Fitting a helical minibinder to a HIT domain protein

The site on this HIT domain-containing protein from Streptomycetaceae posed a mixed chemical problem. Tryptophans and histidines lay on or beside its strands, while the surrounding loops offered charged side chains, nonpolar patches and backbone groups. A 64-residue helical minibinder had to cover the nonpolar surfaces while satisfying the polar groups among them.

Target sequence: MIPDHPQSHSAHSPATSAWPADFTAHRIGAGCPMCRNDFDADDIGWGLLVRRGEVSNAYLWRSGQVRGYAVVIYTGRHVAEPTELDEGEAAAFWRDVLALGRAVEALYEPLKMNYLLLGNQIPHAHWHCVPRREAGTDPAPGGPLPFDALDLGRQDEEQLQADARALRRLLPPSGRPGVRR

Starting binder: MIEELDKKIEKFLKENDPEALEEYRKLKEELFSGNYNSKRANKLRKKYPDQMELFDKMILYMLQ

Predicted complex (target, then binder):
């Protein structure tokens, strides 16, 4: 509708992307799901917490199709862009990401890691740390991960929990004083 | 994509377990209001692992 909404939502285009309606508010931290949510438990449903780092928390994703898929979410304050971080914060964030990456490499021995810092749906700094593999075990060998077409599947729960325990052993202790993990 | 996955989950639960539908709706409200309830999510996952795989894909989409 031209007066109020030049882009019509009623036409529902084919599975195309769009900026979320609340993106502008979330970008400045108002109602941001990553700022407000308590992802501070060993099992948060979509993933397992493996480390409370210096300035971020690291999670092992539950998906079965990409074993070892991990996410590192910045904590402490809302930043939408990594360029909002001062030098010390940026270094600490990257140290957290690299510690996770080394643990994933040690456990899964991937052919290559992909590190993606996006934020088009939730504009809060977080990294995807994705082990990539040979044809046969990678959903898109040699290409970008096809998020829209990705079939997540289920992992065996015992294997997932064992993977999380192995990552926790490979990771340095918590980067926050007084916290065990 | 998120809306399509959500509709599939809601339709299934509405047809098979209206009590679980209410729990799923609470889970969504908790997630988007900043009060995510991982115990509720895990309880639903035990009973409805297929539907919660779709929910996990919604979360992956949100993380893009």
């Amino acid at each position: 509708m031209i007066p109020d909404h030049p882009q019509s939502h009623s036409a529902h285009s084919p599975a195309t992307s769009a900026w979320p309606a609340d993106f502008t508010a979330h970008r400045i931290g108002a109602g941001c799901p990553m700022c407000r949510n308590d992802f501070d438990a060993d099992d948060i449903g979509w993933g397992l917490l493996v480390r409370r780092g210096e300035v971020s928390n690291a999670y092992l994703w539950r998906s079965g199709q990409v074993r070892g898929y991990a996410v590192v979410i910045y904590t402490g304050r809302h930043v939408a862009e990594p360029t909002e971080l001062d030098e010390g914060e940026a270094a600490a964030f990257w140290r957290d990401v690299l510690a996770l990456g080394r643990a994933v490499e040690a456990l899964y021995e991937p052919l290559k890691m992909n590190y993606l810092l996006l934020g088009n749906q939730i504009p809060h700094a977080h990294w995807h740390c994705v082990p990539r593999r040979e044809a046969g075990t990678d959903p898109a060998p040699g290409g970008p991960l096809p998020f829209d077409a990705l079939d997540l599947g289920r992992q065996d729960e015992e294997q997932l929990q064992a993977d999380a325990r192995a990552l926790r052993r490979l990771l340095p202790p918590s980067g926050r004083p007084g916290v065990r993990r | 994509m998120i809306e399509e996955l959500d509709k599939k989950i809601e339709k299934f639960l509405k047809e098979n377990d209206p009590e679980a539908l209410e729990e799923y709706r609470k889970l969504k409200e908790e997630l988007f209001s900043g009060n995510y309830n991982s115990k509720r999510a895990n309880k639903l996952r035990k009973k409805y692992p297929d539907q919660m795989e779709l929910f996990d894909k919604m979360i992956l989409y949100m993380l893009q």

All structures and binding outcomes here were computed, not measured. Each step made substitutions in the baseline, the best binder up to that point, and was compared with it. At the start, the binder's fourth helix lay along target W46, W61 and F147, while its middle segment met the target loop around N37 and I44.

The first step combined E53S, in the fourth helix, with Q64L at the C terminus, and ranked far higher. The small serine gave up a salt bridge to target R154. The leucine kept contact with target F147 and two of three backbone hydrogen bonds, and binder Y61 gained contacts with F147 too. A nonpolar side chain plausibly suited that aromatic neighbour, although neither substitution was tested alone. Both entered the baseline.

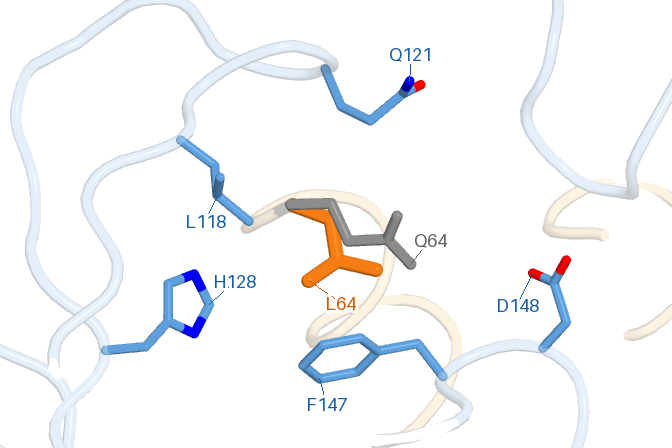
Q64L near target L118, Q121, H128 and F147, with the old side chain in gray, the new one in orange and target residues in blue. In every panel, a dashed line is a polar contact in that particular model; the discussion ignores those that don't recur across predictions.

P49V with D50E, at the start of the fourth helix, was predicted to diminish binding sharply. Valine still rested against target R154, as proline had, but the longer glutamate lost the aspartate's salt bridge to it. Either change could have been responsible, and neither was kept.

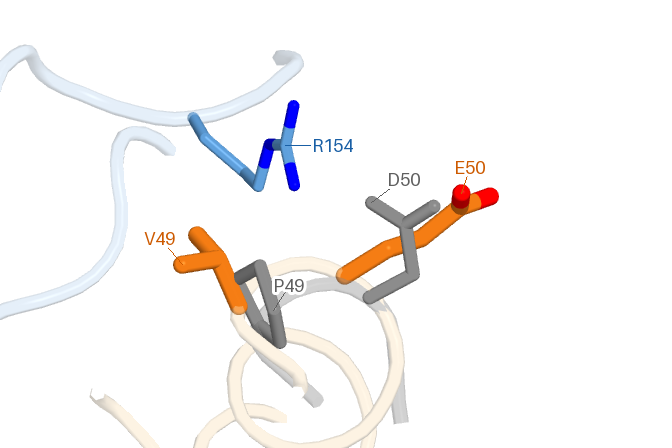
P49V and D50E beside target R154.

Next came I59Y and L60G, which ranked far lower and yielded no reliable pose. Binder I59 had lain against target W46 and W61, and L60 against target W61, Y69 and F147. Tyrosine may have crowded this aromatic surface, while glycine removed a side chain and probably weakened the helix.

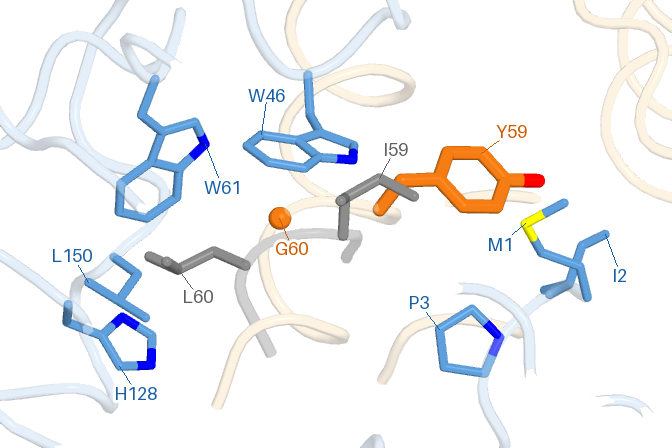
I59Y and L60G near target W46, W61, H128 and L150.

P49L alone was expected to hurt badly. Proline had touched target R154, but the leucine variant could not be placed with confidence. Proline often fits well in the first turn of a helix, so its backbone constraint may have mattered more than its contact.

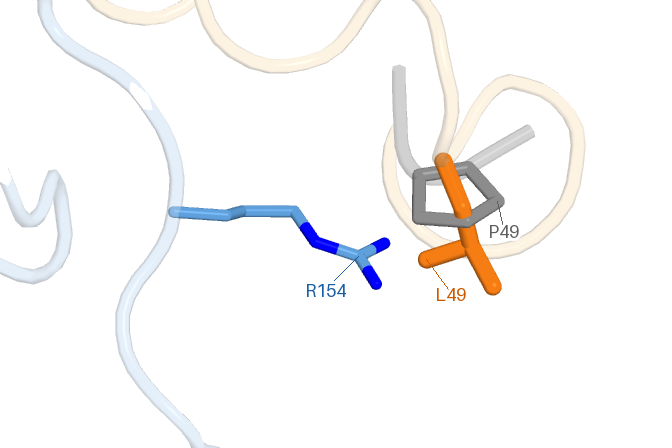
P49L beside target R154.

The pair I59T and L60A also ranked much lower, with no dependable pose. Both substitutions reduced the nonpolar surface facing the target's aromatic rings. Together with the earlier pair, this suggested a need for aliphatic bulk here, without separating the two positions.

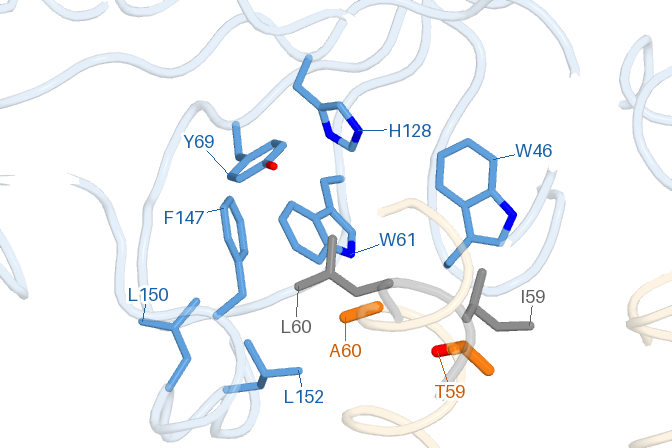
I59T and L60A near target W46, W61, Y69 and F147.

L63P, near the end of the same helix, was predicted to diminish binding greatly. Leucine had reached target M34, W61, V71 and H126, and its backbone had hydrogen bonded to H126 and H128. Proline touched the two tryptophans and kept only the H126 bond. The pose shifted, and binder L31 and Y36 lost backbone bonds to target N37. The rigid ring probably distorted the helix end and left the pocket underfilled.

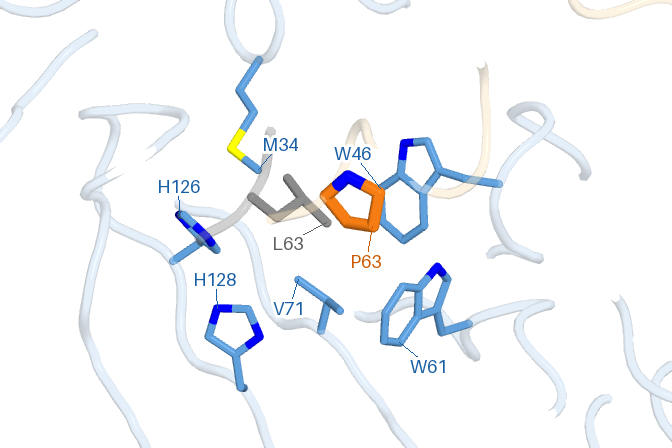
L63P among target M34, W46, W61, V71, H126 and H128.

Combining K57R, I59W and L63V gave a design that ranked far lower. No trustworthy pose emerged to show what became of binder K57's hydrogen bond to the target L150 backbone, or of the nonpolar contacts. Tryptophan may have been too large and valine too short, but the causes could not be separated.

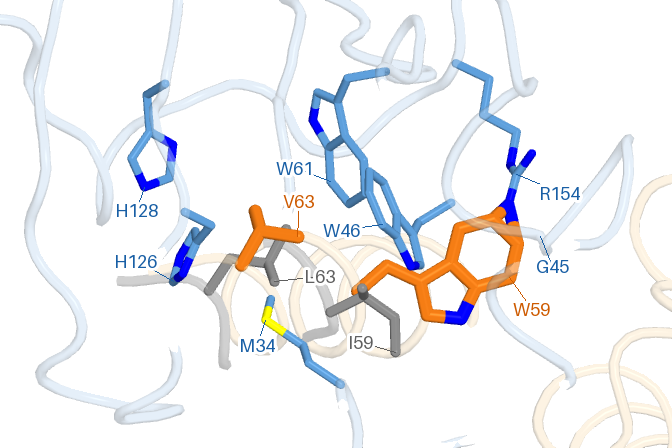
I59W and L63V near target M34, W46, W61, H126 and H128.

L63M was expected to help. Methionine preserved both backbone bonds to the target histidines and the contacts with M34, W61 and V71, trading side-chain contact with H126 for W46. Binder L64 also regained a backbone bond to target Q121. A long, flexible side chain apparently fitted this pocket better than a branched or cyclic one, and M63 joined the baseline.

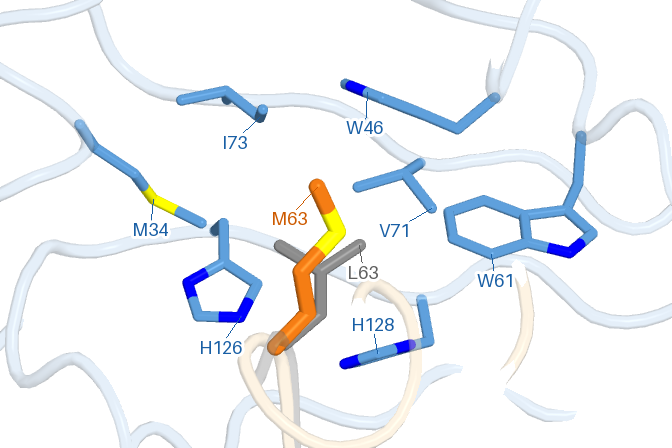
L63M among target M34, W46, W61, V71, H126 and H128.

D50E on its own ranked about level and was not adopted. The salt bridge to target R154 disappeared, as did the bond between binder L64 and target Q121. That salt bridge therefore seemed dispensable, pointing to P49V as the likelier cause of the earlier decline, although the baseline had changed since.

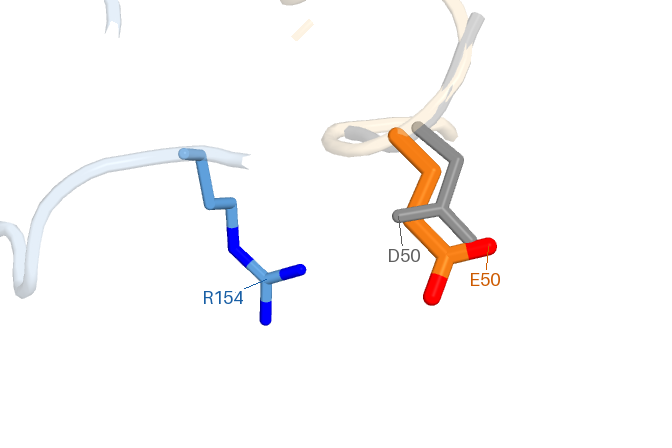
D50E beside target R154.

L31A, N35L and Y36A, in the second helix and the following loop, were expected to hurt severely. All three original residues had hydrogen bonded through their backbones to target N37. Binder L31 and Y36 had also covered target F39, and Y36 had engaged I44. The replacements made little or no contact, and the pose moved. The large side chains had probably held this segment in position for its hydrogen bonds.

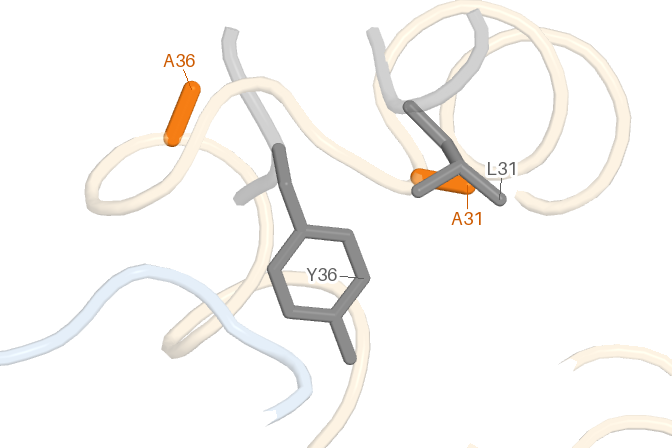
L31A and Y36A, with the old binder laid onto the new pose and no target residue near enough to be drawn.

The step joining L31Y, R45I and L64F ranked much lower. Tyrosine left target N37 and F39 for G45 and W46. In the third helix, isoleucine lost the arginine's hydrogen bond to target G45, and binder D50 lost its salt bridge. Phenylalanine added contacts with target L118 and H128 but dropped the Q121 bond. The new contacts evidently did not compensate, though no single substitution could be blamed.

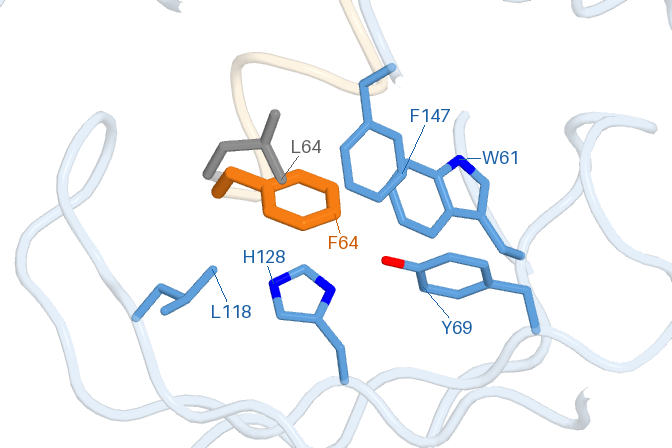
L64F near target W61, Y69, L118, H128 and F147.

Together, F32M, D56H and K57A were predicted to boost binding. Binder D56 had merely rested on target W46, whereas histidine also hydrogen bonded to target S63 and the G45 backbone. The methionine and alanine gave up their predecessors' bonds to target R36 and L150. A ring capable of both packing and hydrogen bonding offered a plausible explanation, but the gain belonged to the trio, which was carried forward.

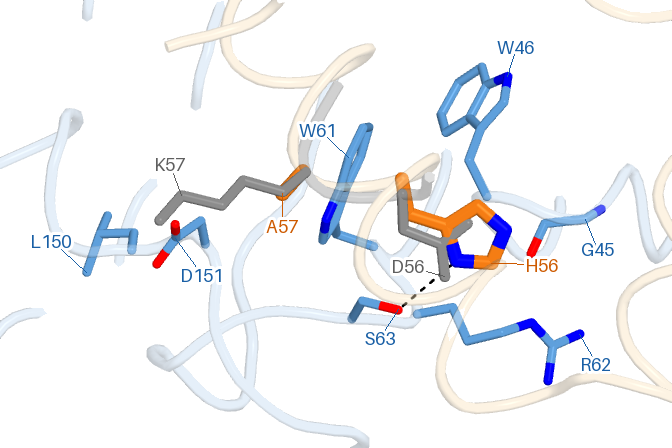
D56H and K57A near target G45, W46, S63 and L150.

D50E, H56S and I59V left the ranking essentially unchanged, so the baseline stood. This time glutamate kept the salt bridge to target R154. Serine lost the histidine's hydrogen bonds but made a backbone bond to target W61, and valine touched only target W46. Binder S53 and Y61 gained contacts, perhaps offsetting the losses. Histidine was thus not indispensable, and a smaller aliphatic residue was tolerated at 59 in this combination.

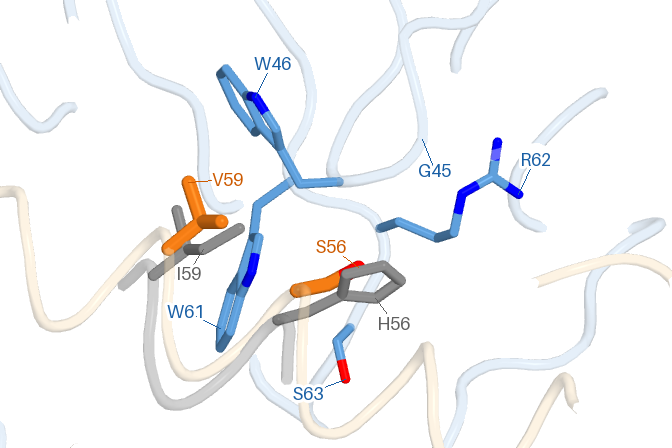
H56S and I59V near target G45, W46, W61 and S63.

A41K with S53D was predicted to diminish binding steeply, and the pose became uncertain. Binder A41, in the third helix, had only grazed target I44, while S53 had hydrogen bonded to target S63 and the G153 backbone. A carboxylate may have fitted poorly among those groups despite nearby R154, though the lysine could also have been responsible.

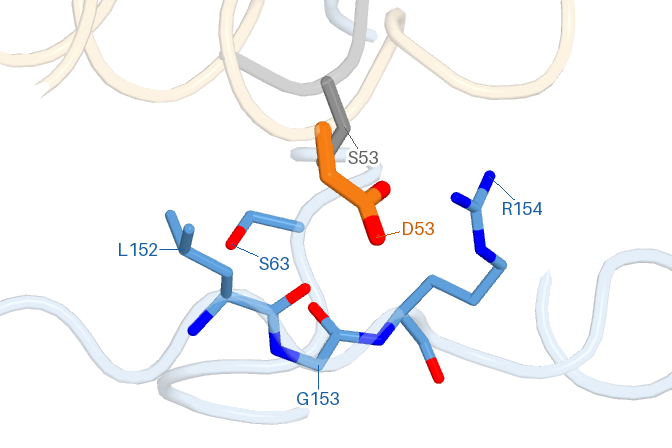
S53D near target S63, L152, G153 and R154.

E30Q, L31F, N37S and K43A ranked higher as a set. Binder L31 had by then only brushed target P33, whereas phenylalanine lay against target F39 and I122. The backbones of Q30 and F31 both bonded to target N37, and binder M32 met target P33. Binder positions 37 and 43 made no lasting contact before or after. Firmer seating of the second helix was a reasonable inference, and all four entered the baseline.

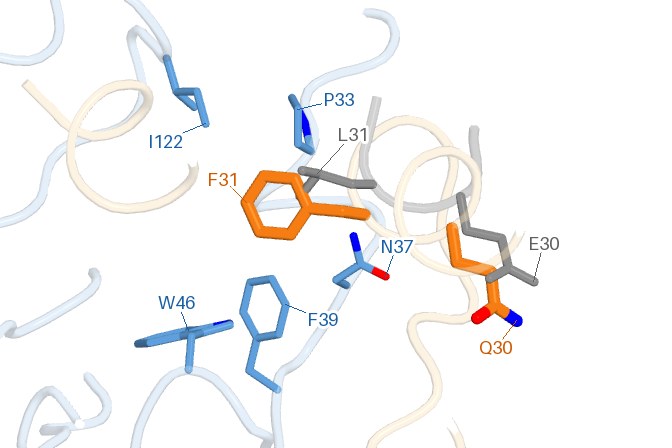
E30Q and L31F near target P33, N37, F39 and I122.

L5F, F31W and P49N were expected to hurt considerably. In the first helix, phenylalanine lost the leucine's contact with target L152. Tryptophan retained target F39 but lost I122, and the neighbouring binder residues Q30 and M32 lost their contacts, suggesting that the larger ring fitted less well. Asparagine still touched target R154, but the loss of proline offered another explanation.

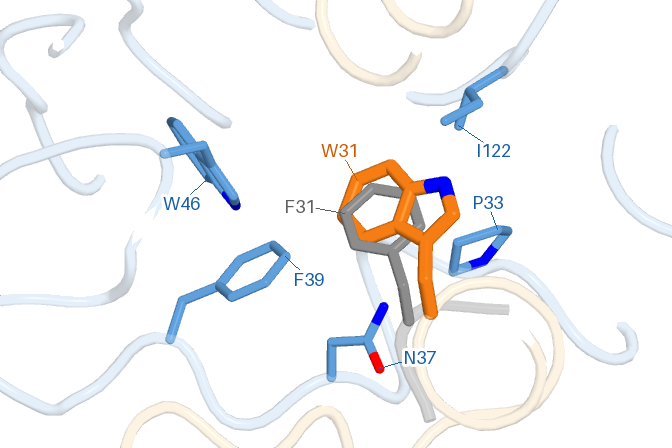
F31W near target P33, N37, F39 and I122.

Q30R, S33T, P49V and Y61M ranked far below the baseline. Arginine lost the backbone bond to target N37, while threonine and valine preserved their predecessors' contacts. Methionine gave up the tyrosine's packing and hydrogen bond with target F147, and binder R45 lost a salt bridge to target E157. These losses could all have contributed, as could the replacement of proline.

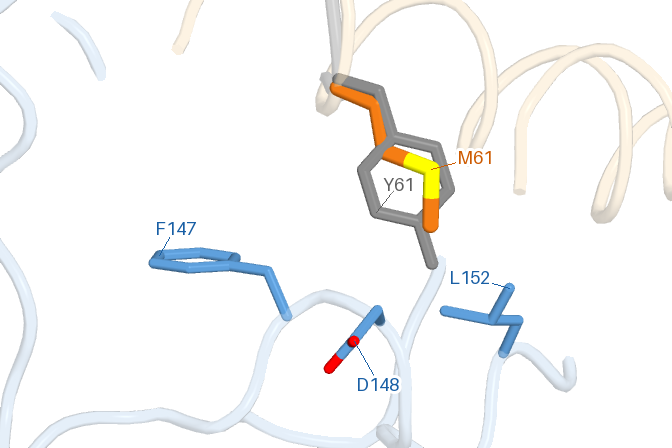
Y61M near target F147, D148 and L152.

The best design overall was the baseline reached with E30Q, L31F, N37S and K43A, which also carried E53S, Q64L, L63M, F32M, D56H and K57A. It ranked far higher than the start and had a confidently predicted interface.

Final binder: MIEELDKKIEKFLKENDPEALEEYRKLKEQFMSGNYSSKRANALRKKYPDQMSLFHAMILYMML

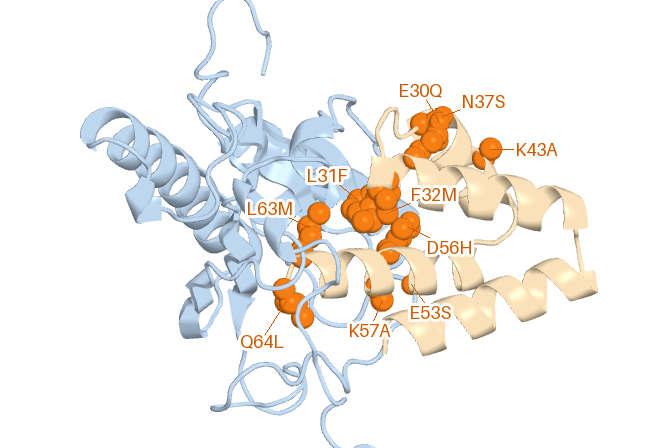
The whole final complex, with the target in pale blue, the binder in pale orange and side chains that differ from the start as orange spheres.

The predictions favored a fourth helix presenting nonpolar side chains to the target's aromatic surface: isoleucine or perhaps valine at binder position 59, leucine at 60 and flexible methionine at 63, with its backbone bonded to target H126 and H128. Binder Y61 and L64 covered target F147. A second anchor used binder F31 and Y36 against target F39, supported by backbone bonds to target N37. Between the anchors, the predictions favored proline at binder position 49, serine at 53 and a hydrogen-bonding residue such as histidine at 56, while the salt bridge from 50 appeared optional.

The clearest things to avoid, by these predictions, were proline at binder position 63 and replacing proline at 49. On the weaker evidence of combined substitutions, they also disfavored aromatics at 59, glycine or alanine at 60, aspartate at 53, rings larger than phenylalanine at 31, and alanines at 31 and 36.